Fitting a nanobody to a bacterial DRTGG domain

The surface this nanobody covers, on a bacterial DRTGG domain-containing protein, is mostly loop, bordered by a short stretch of strand and the start of a helix. It mixes charged and polar side chains with hydrophobic ones.

The target sequence is: MSLTLAEIKVILNANVLTSKFDANTVIGMAYSADLMSDVLSFSQTDSLLITGLVDKTVVRTAHVANIKAIVFARGKVPNKDTVALADEKNIPLMITNFSKYESCGRLYEKGLRNSYDAK

The starting nanobody is: DVQLVESGGGLVQPGGSLRLSCAASGRTDDIYVMGWFRQAPGKEREFIGAILWDVDFTYYAVSEKGRFTISRDNSKNTLYLQMNSLRPEDTAVYYCAASDDTYDLADPEQYDYWGQGTLVTVSS

Every structure and effect described here comes from comparing computed models, not from measurement. Each step makes one or two swaps in the best design so far, called the reference. Residues are numbered sequentially along each chain rather than by an antibody scheme, and CDR1 to CDR3 are the binder's variable loops.

What comes of changing leucine 52 to lysine and phenylalanine 57 to aspartate in CDR2? Predicted affinity falls sharply. In the reference, Leu52 rests on the target's Val77, and Phe57 lies across its Asn15, Ile95, Thr96 and Asn97. The variant cannot be placed reliably. Charges probably suit these packing sites poorly, though the two effects cannot be separated.

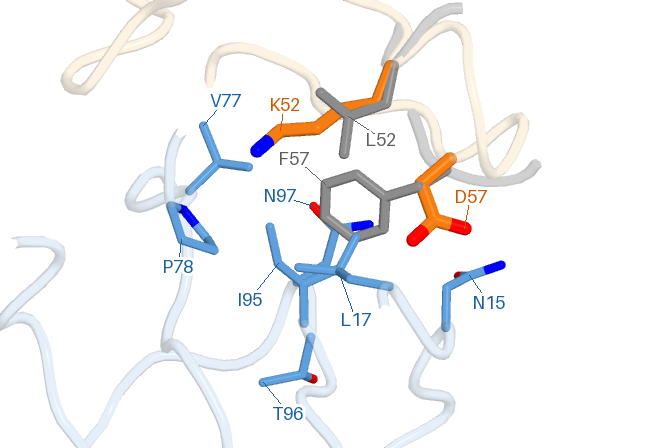
Leucine 52 to lysine and phenylalanine 57 to aspartate, overlaid on the earlier pose near target Val77 and Ile95, with old side chains gray, new ones orange and target residues blue. The close-ups each come from a single predicted structure, whose polar contacts are dashed; a bond that most other predictions lack is treated as absent in the text.

How about tyrosine 32 to phenylalanine in CDR1, with aspartate 56 to tyrosine in CDR2? The pair is predicted to be very damaging. Tyr32 normally sits against the target's Val77, Asn79 and Lys80 and hydrogen-bonds to its Pro78 backbone, while the Asp56 backbone bonds to target Asn15. No dependable binding arrangement remains.

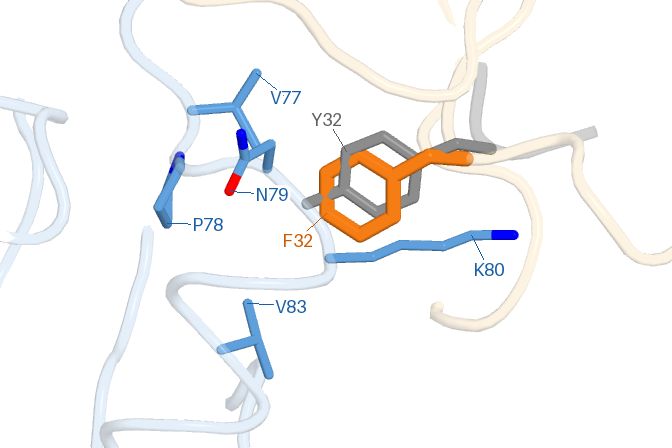
Tyrosine 32 to phenylalanine, beside target Val77, Pro78, Asn79 and Lys80.

And tyrosine 32 to phenylalanine alone? Predicted affinity decreases, though less severely. The ring still meets target Val77 and Lys80, but removing the hydroxyl costs the Pro78 bond and the Asn79 contact. This suggests that the hydroxyl matters, and that Tyr56 adds to the damage in the previous step.

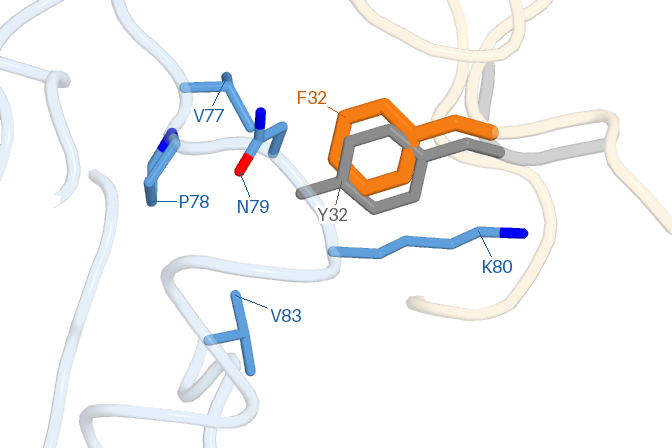
The single swap of tyrosine 32 to phenylalanine, with target Val77 through Lys80.

What does aspartate 104 to glutamate do in CDR3? It is predicted to be tolerated, with no gain, so the reference stays. Either acid forms a salt bridge with target Lys76. The longer glutamate also leans against that lysine, apparently adding little.

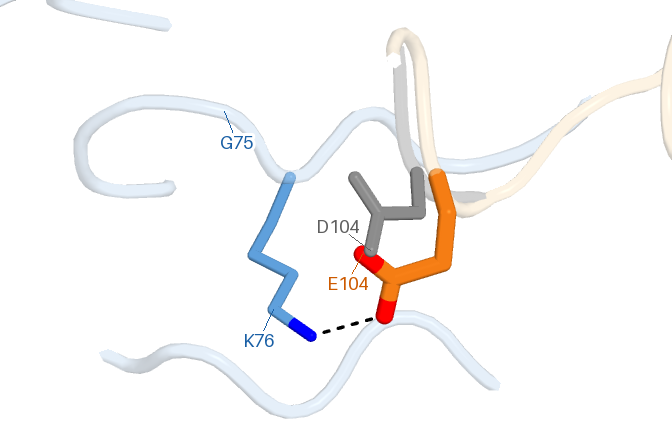
Aspartate 104 to glutamate, next to target Gly75 and Lys76.

What follows from phenylalanine 57 to threonine? Predicted affinity falls steeply, and the model finds no convincing complex. Small, branched threonine presumably cannot cover the patch between target Asn15 and Asn97 that the ring spans.

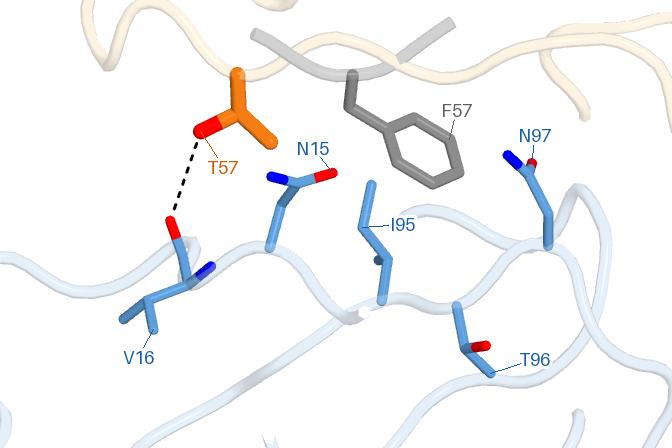
Phenylalanine 57 to threonine, facing target Asn15, Ile95, Thr96 and Asn97.

How does phenylalanine 57 to leucine compare? It too is expected to hurt badly, leaving the binder's position uncertain. Leucine is hydrophobic, so greasiness alone seems insufficient for the patch around target Ile95. The breadth and flatness of the ring probably count.

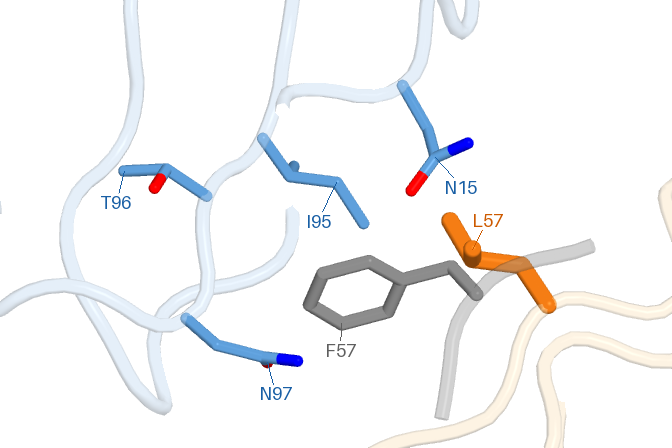
Phenylalanine 57 to leucine, with target Asn15 and Ile95 through Asn97.

Back in CDR3, what about tyrosine 103 to glutamate? Predicted affinity rises, and this becomes the reference. Glutamate does what tyrosine does, touching target Val54 and Asn79, hydrogen-bonding to Asn79 and pairing backbone to backbone with Val77. The gains lie nearby: the backbone of binder Asp100 now bonds to target Lys80, while binder Asp101 rests on that lysine and bonds to its backbone. The swap may let the loop settle more closely.

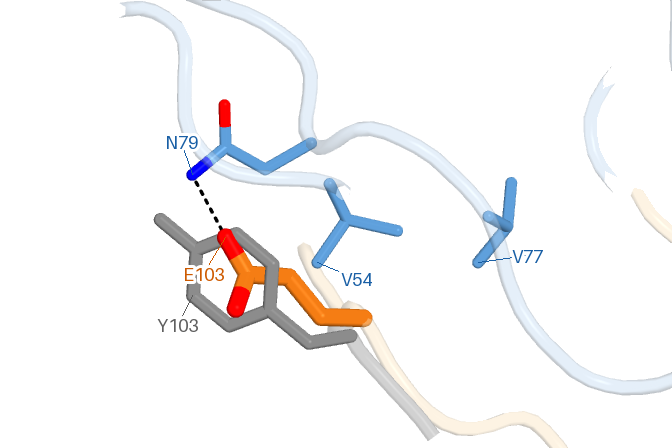
Tyrosine 103 to glutamate, among target Val54, Val77 and Asn79.

What is the effect of aspartate 54 to asparagine in the binder's CDR2? Predicted affinity is essentially unchanged, and the swap is not kept. Neither residue has a lasting contact with the target, which may be why the charge makes little difference.

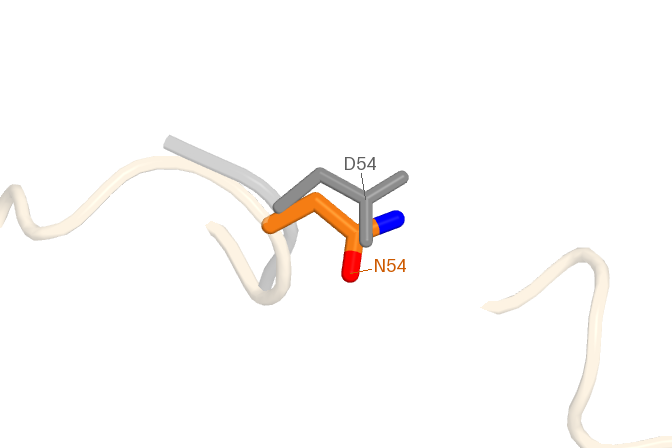
Aspartate 54 to asparagine, with no target residue near enough to draw.

With Glu103 in place, how does phenylalanine 57 to leucine fare? Predicted affinity again decreases greatly. The ring's fit around target Ile95 gives way to a complex that cannot be modelled with confidence, so the CDR3 gain does not appear to compensate.

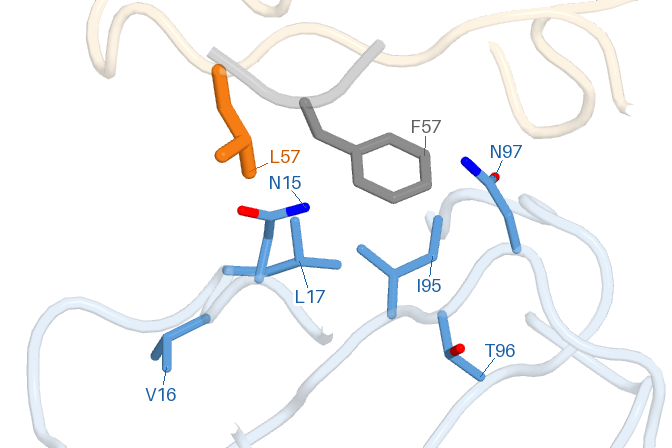
Phenylalanine 57 to leucine, near target Asn15, Leu17, Ile95 and Asn97.

What if aspartate 101 to glutamate is paired with the reversal, glutamate 103 to tyrosine? This is expected to hurt a great deal. Tyr103 keeps the contacts of that position, but Glu101 only grazes target Asn79 and lets go of Lys80. Binder Asp100 also loses Lys80, and Tyr32 leaves target Val77. The drop exceeds the earlier gain from Glu103, hinting that the longer side chain at 101 shares the blame.

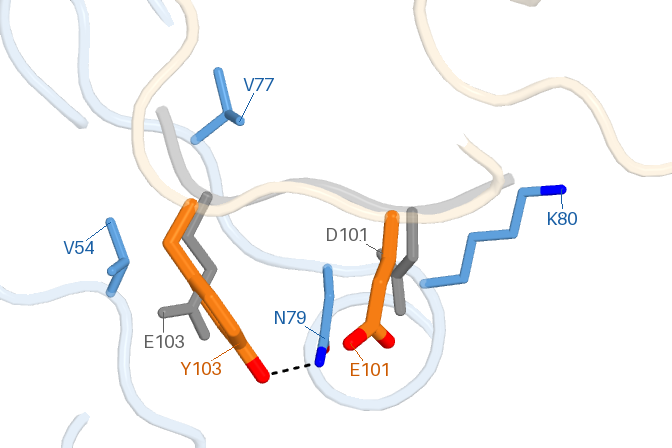
Aspartate 101 to glutamate and glutamate 103 to tyrosine, with target Val54, Val77, Asn79 and Lys80.

Where do phenylalanine 57 to asparagine and, in CDR3, leucine 105 to serine lead? Predicted affinity falls far, with no trustworthy placement of the binder. In the reference, Leu105 covers target Val77 and shares a backbone bond with Gly75. Small polar residues likely give up hydrophobic packing, but with Phe57 also gone, the serine's own cost is unknown.

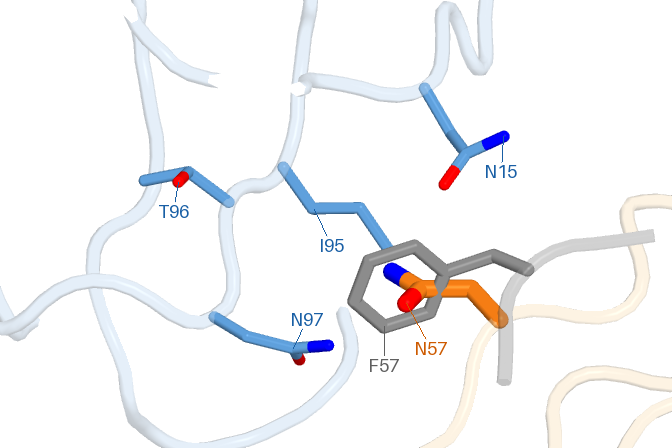
Phenylalanine 57 to asparagine, opposite target Asn15, Ile95, Thr96 and Asn97.

What about tyrosine 32 to glutamate with phenylalanine 57 to histidine? Together they are predicted to be highly damaging, and no clear binding mode emerges. Glutamate offers no ring to target Val77 and Lys80, and histidine brings a smaller, more polar one to the Ile95 patch. Either could be responsible.

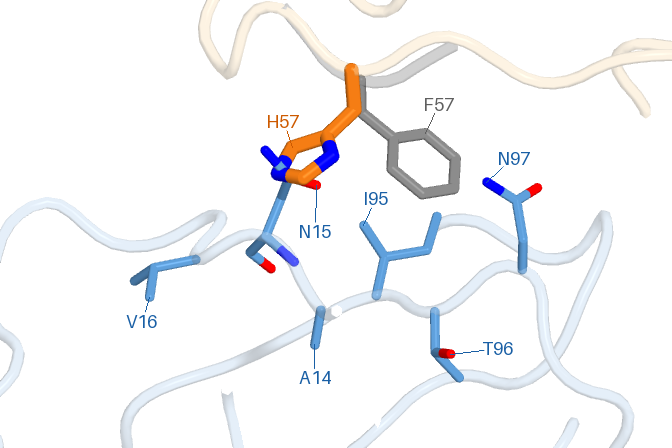
Phenylalanine 57 to histidine, overlaid on the earlier pose by target Asn15 and Ile95 through Asn97.

What happens with valine 55 to isoleucine in CDR2? Predicted affinity holds about level, and valine stays. Val55 nestles against target Asn15 and Leu17, whereas isoleucine only brushes Asn15, Val16 and Leu17. Close packing here seems to contribute little.

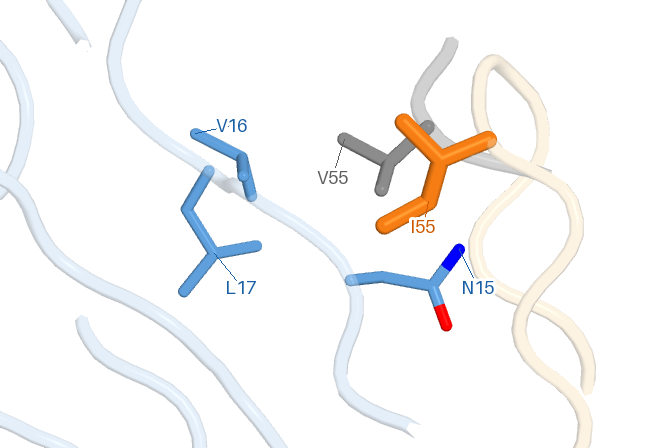
Valine 55 to isoleucine, alongside target Asn15, Val16 and Leu17.

How does the binder respond to tyrosine 32 to aspartate? Its predicted affinity decreases sharply. The short acid still touches target Lys80 but loses Val77 and the Pro78 bond. A negative charge beside a lysine seems a poor substitute for tyrosine's ring and reach.

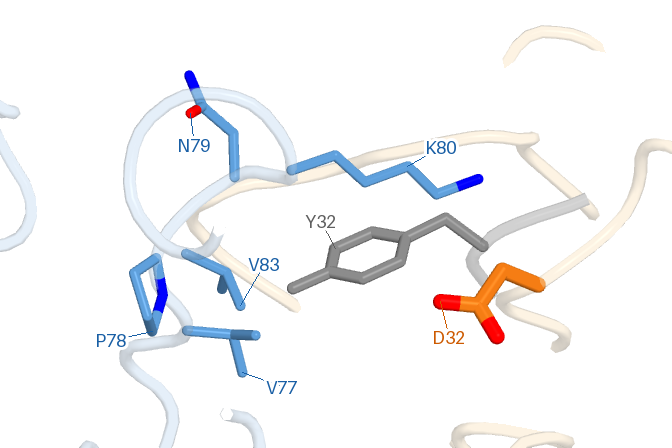
Tyrosine 32 to aspartate, facing target Val77, Pro78, Asn79 and Lys80.

And threonine 102 to isoleucine in CDR3? It is expected to hurt. Both residues merely skim target Val77, Pro78 and Asn79, but neighbouring binder Asp101 stops resting on target Lys80. The cost may be indirect, through a shift in the loop.

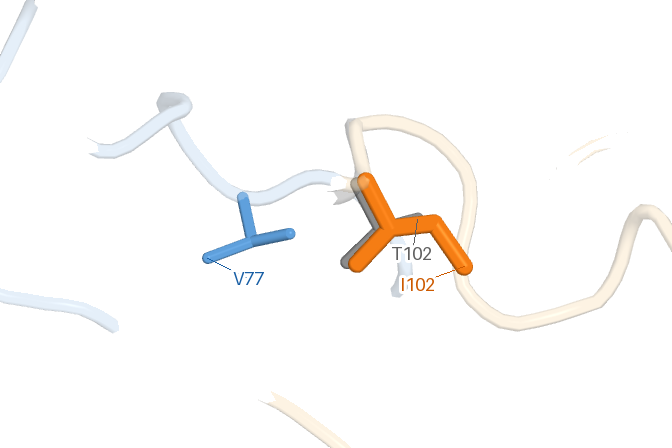
Threonine 102 to isoleucine, near target Val77.

What do glutamate 103 to lysine and aspartate 104 to isoleucine do together? Predicted affinity falls. Lys103 gains a salt bridge with target Asp55 and keeps Val54 and Val77, but gives up Asn79, which binder Tyr32 now touches. Position 104 makes only faint contact before and after. Binder Asp100 and Asp101 both release target Lys80, a loss that may outweigh the new bridge.

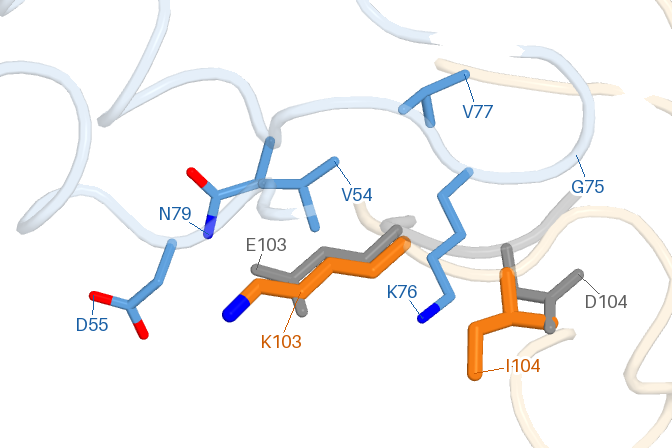
Glutamate 103 to lysine and aspartate 104 to isoleucine, with target Val54, Asp55, Lys76 and Asn79.

How about aspartate 56 to glycine with aspartate 101 to asparagine? The pair is predicted to be advantageous, and both swaps join the reference. Gly56, like the aspartate, hardly reaches target Asn15, and Asn101 preserves the packing with Asn79 and Lys80 and the bond to the Lys80 backbone. Binder Tyr32 regains target Asn79, while Leu105 loses its bond to target Gly75. These contacts do not explain the gain, and neither swap can be credited alone.

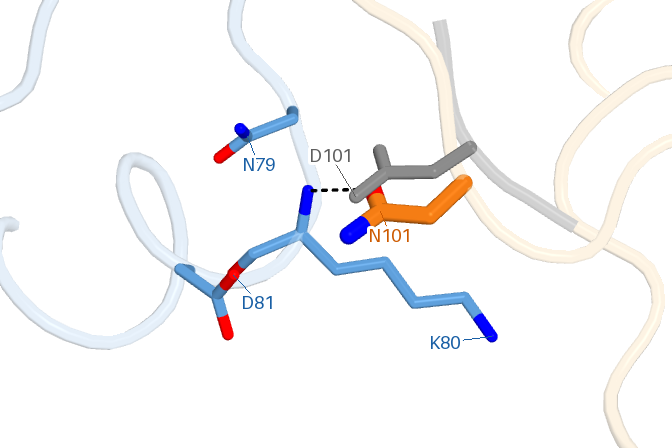
Aspartate 101 to asparagine, beside target Asn79, Lys80 and Asp81.

What comes of valine 33 to alanine in CDR1? Predicted affinity increases, and the swap is kept. Neither side chain stays in touch with the target. Elsewhere, binder Asp104 settles against target Lys76, while Leu52 leaves target Val77 and Glu103 loses its hydrogen bond to target Asn79. The smaller residue may let the loops rearrange, but the contacts give no clear reason.

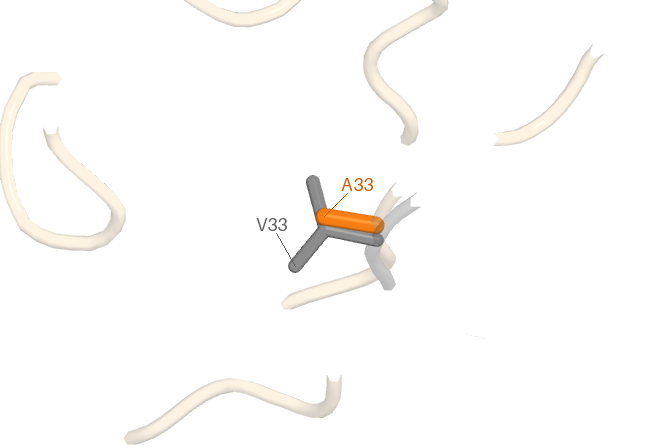
Valine 33 to alanine, with no target residue close enough to show.

The best design combines valine 33 to alanine, aspartate 56 to glycine, aspartate 101 to asparagine and tyrosine 103 to glutamate. Its predicted affinity is far above that of the start, and its interface is modelled with confidence.

Its sequence is: DVQLVESGGGLVQPGGSLRLSCAASGRTDDIYAMGWFRQAPGKEREFIGAILWDVGFTYYAVSEKGRFTISRDNSKNTLYLQMNSLRPEDTAVYYCAASDNTEDLADPEQYDYWGQGTLVTVSS

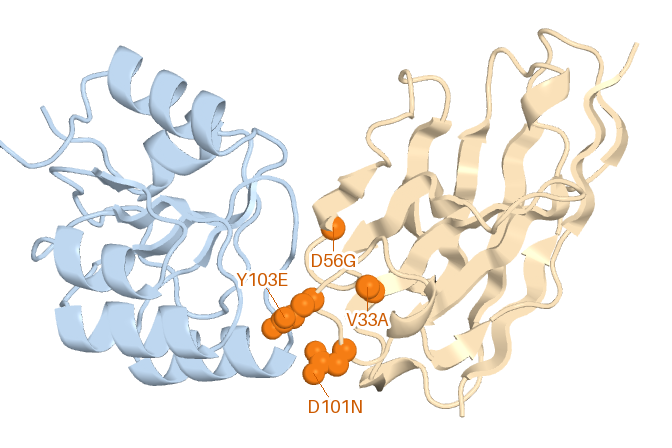
The whole final complex, with the target pale blue, the binder pale orange and the side chains that differ from the start as orange spheres.

What does this target want from a binder? Above all, the predictions favor two aromatic anchors. One is phenylalanine at 57, spread over target Asn15 and Ile95 through Asn97, where even leucine is predicted to be very damaging. The other is tyrosine at 32, with its ring against target Asn79 and Lys80 and its hydroxyl reaching the Pro78 backbone. Backbone bonds from binder Asp30, Val55, Thr58 and Tyr60 accompany them.

In CDR3, the predictions favor a loop that holds target Lys80. That goes with glutamate rather than tyrosine at 103 and a short polar side chain at 101, where the final asparagine also bonds to target Asp81. Either acid at 104 can pair with target Lys76, and Leu105 covers target Val77, though it is never tested alone. Alanine is favored over valine at 33, and binder positions 54 and 55 accept conservative swaps.

The predictions argue against replacing either anchor, placing isoleucine at 102, or making CDR3 swaps that loosen the hold on target Lys80, even when they bring a new salt bridge.